The starting design was an antibody Fv modelled against a DUF1491 domain-containing protein from Alphaproteobacteria. Its heavy chain (HC) lay along a target strand and reached toward both termini, while its light chain (LC) cupped an acidic loop. All structures and changes in binding described here were computed, and none was confirmed by measurement.

Target sequence: MQPRLKAGLWVRGQIAICQSNLITAMVAHKGNEDAGAVLLKLNRFEGGCFVYSRVTTFDGDLGWMLVAGGPDGDRETEFACDEYWRKQVGFDPDVWVLEIEDHKAQYELDAPIVDF

Starting design: VH: QVQLVQSGAEVKKPGSSVKVSCKASGGTSNNYLVSWVRQAPGQGLEYLGWILSLNDKTKYNEKFKGRVTITADKSTSTAYMELSSLRSEDTAVYYCARFDAEDRFDYTPREYWGQGTMVTVSS VL: DVVMTQSPLSLPVTLGQPASISCRSSQSLVDSNGNTKLYWFQQRPGQSPRRLIYKVSNLDSGVPDRFSGSGSGTDFTLKISRVEAEDVGVYYCMQNLDGSGTFGQGTKLEIK

Predicted starting complex, target first:
């Protein structure tokens, strides 16, 4: 199991990584610095729009789970992504939302994509 | 704290169906797994299947071959298990269990269990 | 189908003494990723089950460290280093190699 970072520190670290690779990243919603959960919106435009939730599975595996969006590059896909994270912020304002504009599909998630 | 409350005991005739509910309160996560397990009187545990709230993905124990359907209503935080074509062998206590998968820095994800629902199948 | 066999089925233990429960599977529980899908559950009298251990040896949150799990392949063991009165109940091993789960028959732990 990977060591846990505080949410705000993790978010700022990802922004720094994106900057060094000329990838635009921004905080769409600021959450709790210490304890907030993280949603990552990955917008690849023609390559789709995705929202990932950071999860720990029943088997203790830390990873990213696709919770909204998909590979279609249309407005409905991005709208669904935005609808999802805004709804989650409404339930839990401590959640962070990090948006990454990955035009060239170069951003790599820092943990595996997981599913059940 | 999350609490799971299941629907009340049921008496059913062979060939009918039963639908057991499992309502969660106190949780804020929309990212959870609900599993269903049963226990016949004096017997061990038997896994029925699960549903993932995020995308309604399900997995069922092959033994039941289409007799079991697990669903979730996210607006009411309620999961359901429906077992059809009931037999006397289906007499058991049915449990739901919920696992909140959302990774947060202020607590470790936890498993919660319902109180159990007795389903009796008799002529 | 994977068959899970526990022994003993009844385990009377003197308070404060160690206890050991064995679980054997009919086939390897190692999945294609190298994970061993073996779990231990506890059911105290009159209560719902709870998971104690996942993936052979990992304790769940809130489980006392007197519980431990070990094993590999097809042979697994749950140990309690020093049995306490609250440990009375039935213990189940479970495999989840393909996500559909199979439990052993259970081992009833009692205080002599």
């Amino acid at each position: 199991m990977q060591p846990r970072l505080k949410a705000g520190l993790w978010v700022r670290g990802q922004i720094a990584i994106c900057q060094s690779n000329l990838i635009t990243a921004m905080v769409a919603h600021k959450g709790n610095e210490d304890a907030g959960a993280v949603l990552l919106k990955l917008n690849r435009f023609e390559g789709g729009c995705f929202v990932y939730s950071r999860v720990t599975t029943f088997d203790g595996d830390l990873g990213w789970m696709l919770v909204a969006g998909g590979p279609d590059g249309d407005r409905e896909t991005e709208f669904a992504c935005d609808e999802y994270w805004r709804k989650q912020v409404g339930f839990d304002p401590d959640v962070w939302v990090l948006e990454i504009e990955d035009h060239k599909a170069q951003y790599e998630l820092d943990a595996p994509i997981v599913d059940f | 704290q999350v609490q799971l409350v299941q629907s009340g005991a049921e008496v059913k005739k062979p060939g009918s169906s039963v639908k057991v509910s499992c309502k969660a309160s106190g949780g804020t996560s929309n990212n959870y797994l609900v599993s269903w397990v049963r226990q016949a009187p004096g017997q061990g545990l038997e896994y029925l299947g699960w549903i993932l709230s995020l995308n309604d993905k399900t997995k069922y124990n092959e033994k039941f071959k289409g007799r079991v359907t697990i669903t979730a209503d996210k607006s009411t935080s309620t999961a359901y298990m429906e077992l059809s074509s009931l037999r006397s062998e289906d007499t058991a206590v049915y449990y739901c269990a919920r696992f909140d998968a959302e990774d947060r820095f202020d607590y470790t994800p936890r498993e919660y269990w319902g109180q159990g629902t007795m389903v009796t199948v008799s002529s | 189908d994977v068959v899970m066999t526990q022994s003993p089925l009844s385990l009377p233990v003197t308070l404060g003494q160690p206890a050991s429960i064995s679980c054997r599977s009919s086939q390897s529980l190692v999945d294609s990723n190298g994970n061993t899908k073996l779990y231990w559950f506890q059911q105290r009298p009159g209560q719902s089950p709870r998971r104690l251990i996942y993936k052979v040896s990992n304790l769940d949150s809130g489980v006392p460290d007197r519980f431990s799990g070990s094993g590999s392949g097809t042979d697994f063991t749950l140990k309690i280093s020093r049995v306490e009165a609250e440990d009375v109940g039935v213990y189940y091993c479970m495999q989840n190699l393909d996500g559909s789960g199979t439990f052993g028959q259970g081992t009833k732990l009692e205080i002599k």

Numbering is sequential along each chain, with no antibody scheme applied. In CDR-H3, HC D103 formed salt bridges with target R4 and R54, and HC R104 paired with target D92. HC L33, W50 and L52 gathered around the target's last residue, F116. LC K37 and K55 met target D59 and D61 in the acidic loop.

The first trial was HC N31Y, and the predicted verdict was essentially unchanged binding. In CDR-H1, asparagine had only grazed target S53 and V55, whereas tyrosine rested against V55, F58 and F116. The extra contact brought no evident benefit, and the starting design remained the incumbent.

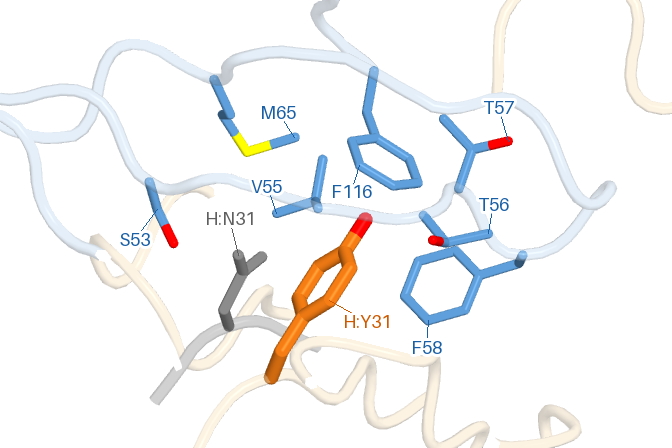
HC N31Y near target V55, F58 and F116, with the old side chain gray, the new one orange and target residues blue. Throughout, dashed lines are the polar contacts of just the one model drawn; the text goes by what most predictions agree on, which may be fewer bonds.

The second trial combined HC A101R with LC Y39F, which according to the model likely enhanced binding greatly. Arginine kept alanine's backbone hydrogen bond to target T56 and reached F116, touching it and bonding to its backbone. In CDR-L1, phenylalanine stayed against target D59 but gave up tyrosine's hydrogen bond to it and the contact with F58. This trial alone could not divide the credit. Both mutations entered the incumbent.

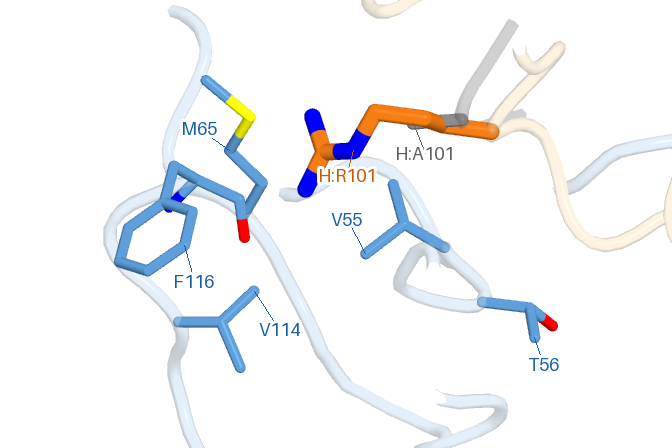
HC A101R beside target V55, T56 and F116.

Bearing HC D106G, the binder was predicted to bind less strongly. Aspartate had made a backbone hydrogen bond with target R4, while glycine found no lasting partner. HC D103 and Y107 also lost their hold on R4, suggesting that added flexibility unsettled this version of CDR-H3. The mutation was dropped.

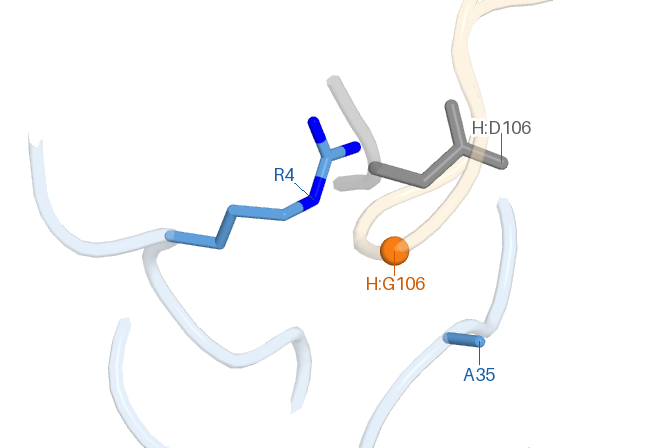
HC D106G with target R4 and A35.

For HC L54H, the computed result was a gain over the incumbent. Histidine preserved leucine's contacts between CDR-H2 and target M65 and V67, and added a hydrogen bond to the V67 backbone. A ring that can both pack and bond may suit this strand, where polar backbone lies beside greasy side chains. The mutation was carried forward.

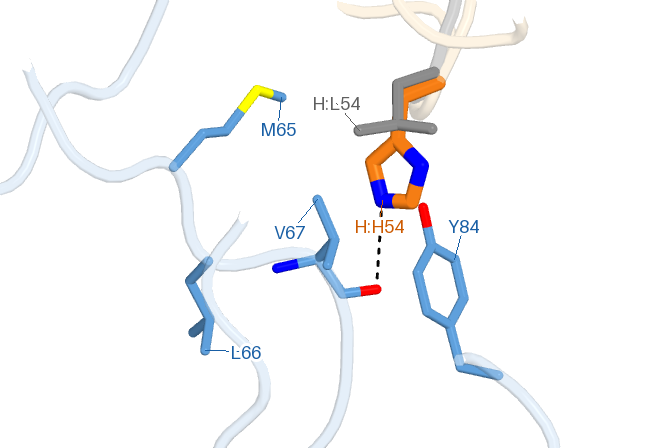
HC L54H next to target M65, L66 and V67.

The predicted verdict on LC F39Y was sharply reduced binding. Phenylalanine had sat against target D59, but with the hydroxyl restored, the binder could not be placed reliably. This reversal isolated phenylalanine as important, though it left no contacts to explain why. The incumbent stood.

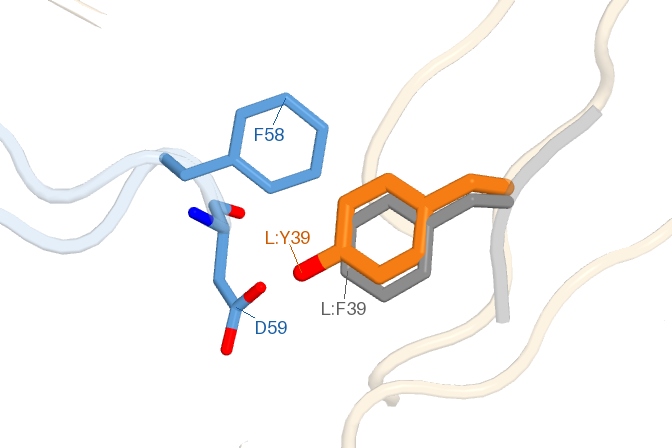
LC F39Y laid onto the earlier design's pose, near target F58 and D59.

Next came HC R101A with HC D106G, a pair that the model said likely had little effect on binding. Alanine let go of target F116 but retained V55 and the backbone bond to T56. Glycine traded aspartate's contact with target A35 for a backbone bond to R4. Arginine's long reach therefore looked dispensable, unless the two changes offset each other. Neither was kept.

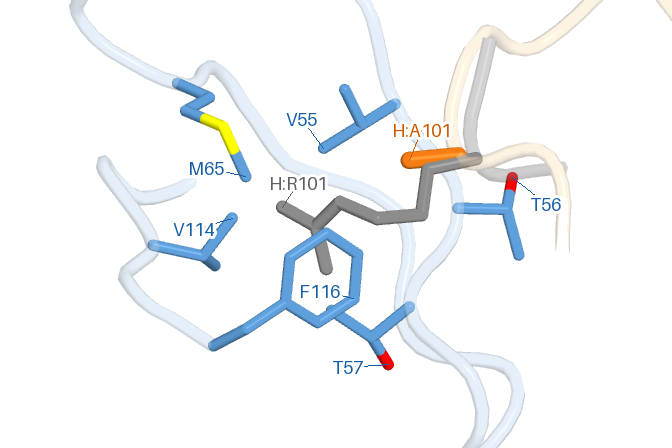
HC R101A among target V55, T56 and F116.

With HC H54L and LC N58T, the binder was expected to bind far less strongly. Leucine still touched target M65 and V67 but lacked histidine's hydrogen bond, and LC N96 lost its bond to target D59. LC position 58, in CDR-L2, had no consistent contact before or after. The earlier L54H result implicated the loss of histidine, although threonine may have added to the cost. Both mutations were set aside.

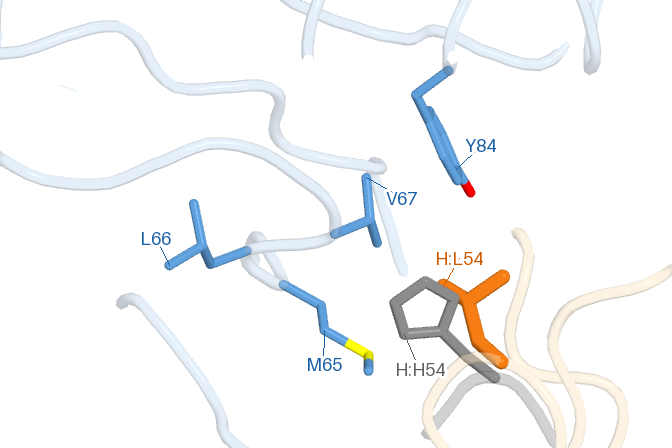
HC H54L alongside target M65 and V67.

For HC F105M, the computed result was a large loss relative to the incumbent. The CDR-H3 phenylalanine had nestled among target L5, K6, A7, W10, V38 and R54, whereas methionine touched only R4. A flexible chain apparently could not fill that site as a broad, rigid ring did, so phenylalanine stayed.

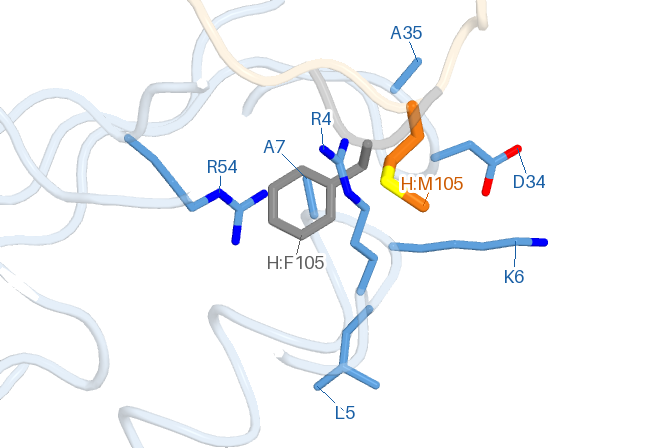
HC F105M with target R4, K6, A7 and R54.

The verdict on HC Y107W was about the same predicted binding. Like tyrosine, tryptophan lay against target M1 and R4. The hydrogen bond to the target Q2 backbone disappeared, while HC R110 gained one to the T56 backbone. Either ring seemed adequate at the target's N-terminus, and the incumbent kept tyrosine.

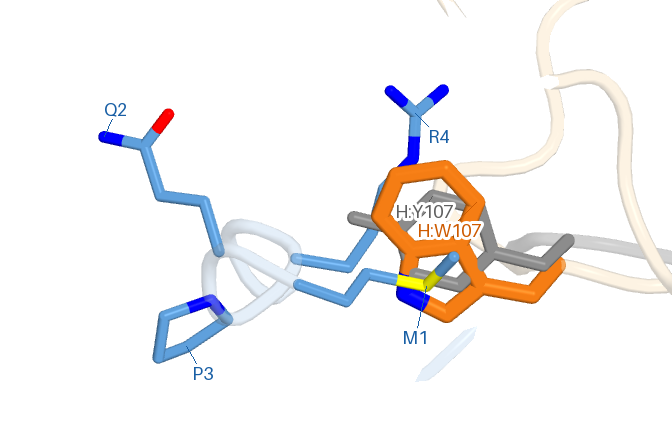
HC Y107W by target M1, Q2, P3 and R4.

Pairing HC F99L with HC R104Y likely diminished binding severely, according to the model. In the incumbent, HC F99 leaned on target T57 and F58, while HC R104 bonded backbone to backbone with target G36 and formed salt bridges with D92 and D94. The variant yielded no trustworthy arrangement and was discarded. Losing the ring, the positive charge or both could have been responsible.

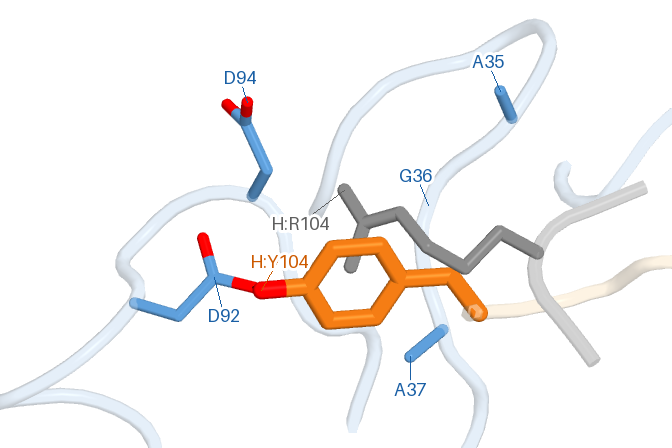
HC R104Y near target G36, A37, D92 and D94.

Carrying HC N31L and HC D106G, the binder was predicted to bind much less strongly. Asparagine had brushed target S53, V55 and M65, and aspartate had touched A35. The variant's position on the target was too uncertain for contacts to explain the drop, and the incumbent held.

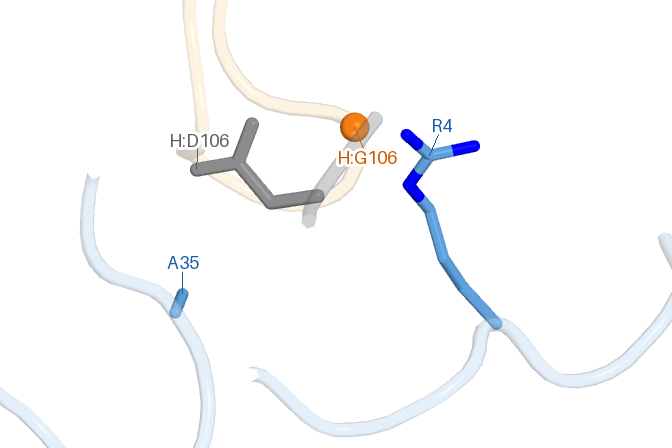
HC D106G near target R4 and A35, with the variant laid onto the earlier design's pose.

HC D106G was then examined alone, and the computed result was rough parity with the incumbent, which stayed. Glycine again exchanged the target A35 contact for a backbone bond to R4. Unlike in the third trial, the salt bridge from HC D103 to target R4 was not lost, perhaps explaining the tolerance. This pointed to N31L, alone or combined with glycine, as the preceding trial's problem. Size was an unlikely cause, since tyrosine had been tolerated there.

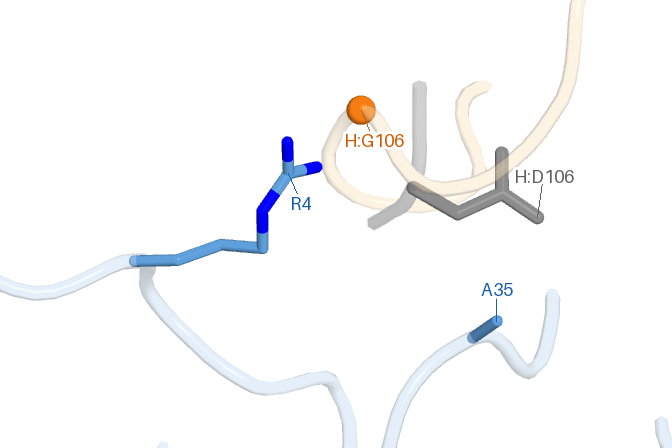
HC D106G beside target R4 and A35.

The predicted verdict on HC L52W with HC Y107T was greatly reduced binding. Leucine had spanned target M65 and F116, but tryptophan touched only M65. Threonine lost tyrosine's contacts with target M1, Q2 and R4. The binder also shifted, separating HC F99 from target T57. Crowding in CDR-H2 and the missing CDR-H3 ring were both plausible causes, and neither mutation was retained.

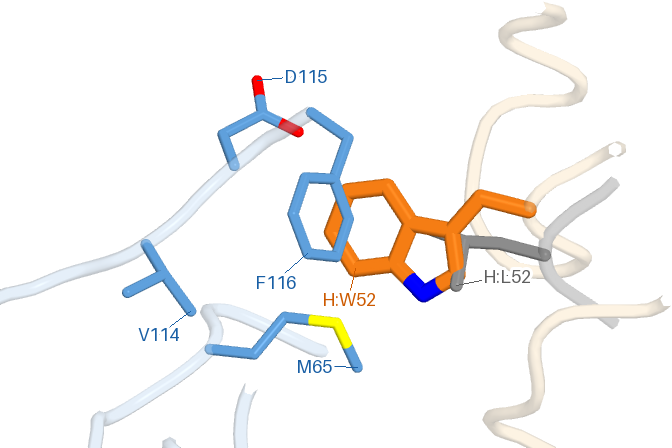
HC L52W with target M65, D115 and F116.

From what the model said, HC R101N likely enhanced binding. Asparagine kept the contacts with target V55 and F116 and the backbone bond to T56, giving up arginine's bond to the F116 backbone. HC K57 now bonded to that backbone and rested on F116, while HC N31 settled against target M65. The shorter, neutral side chain may have made room for the lysine. This variant became the incumbent.

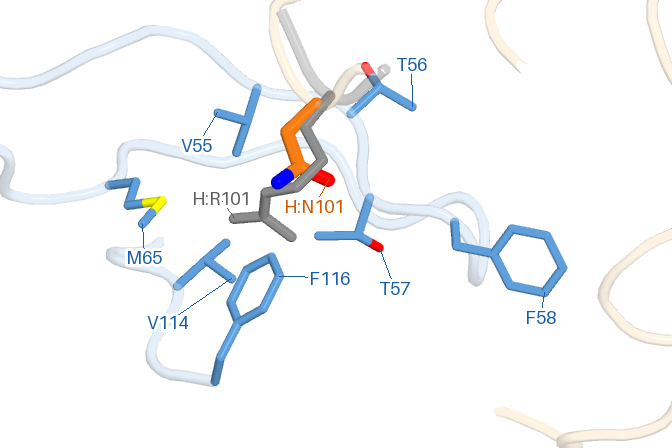
HC R101N among target V55, T56 and F116.

That design was the best overall, with far better predicted binding than the start and a confidently modelled interface. Its net mutations were HC L54H, HC A101N and LC Y39F.

Final design: VH: QVQLVQSGAEVKKPGSSVKVSCKASGGTSNNYLVSWVRQAPGQGLEYLGWILSHNDKTKYNEKFKGRVTITADKSTSTAYMELSSLRSEDTAVYYCARFDNEDRFDYTPREYWGQGTMVTVSS VL: DVVMTQSPLSLPVTLGQPASISCRSSQSLVDSNGNTKLFWFQQRPGQSPRRLIYKVSNLDSGVPDRFSGSGSGTDFTLKISRVEAEDVGVYYCMQNLDGSGTFGQGTKLEIK

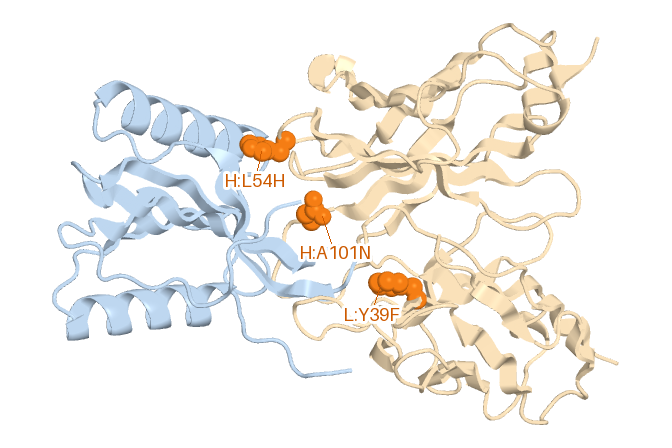
The final complex, with the target pale blue, the binder pale orange and side chains that differ from the start as orange spheres.

Against this target, the predictions favor a CDR-H3 that pairs its backbone with target R54 and T56 and seats HC F105 beside target A7, W10 and V38. HC 101 did best as asparagine, and HC 107 accepted tyrosine or tryptophan. The best design also matched charges, although these were not tested individually: HC D103 with target R4 and R54, HC R104 with target D92, and LC K37 and K55 with the acidic loop. The predictions prefer phenylalanine at LC 39, against target D59, and histidine at HC 54, against target M65 and V67. Histidine's hydrogen bond was absent from the final model, so it may not be the whole reason for that preference.

The clearest things to avoid are tyrosine at LC 39 and methionine at HC 105. Leucine at HC 31 is suspect, as are the HC pairs F99L with R104Y and L52W with Y107T, while glycine at HC 106 was at best neutral for predicted binding.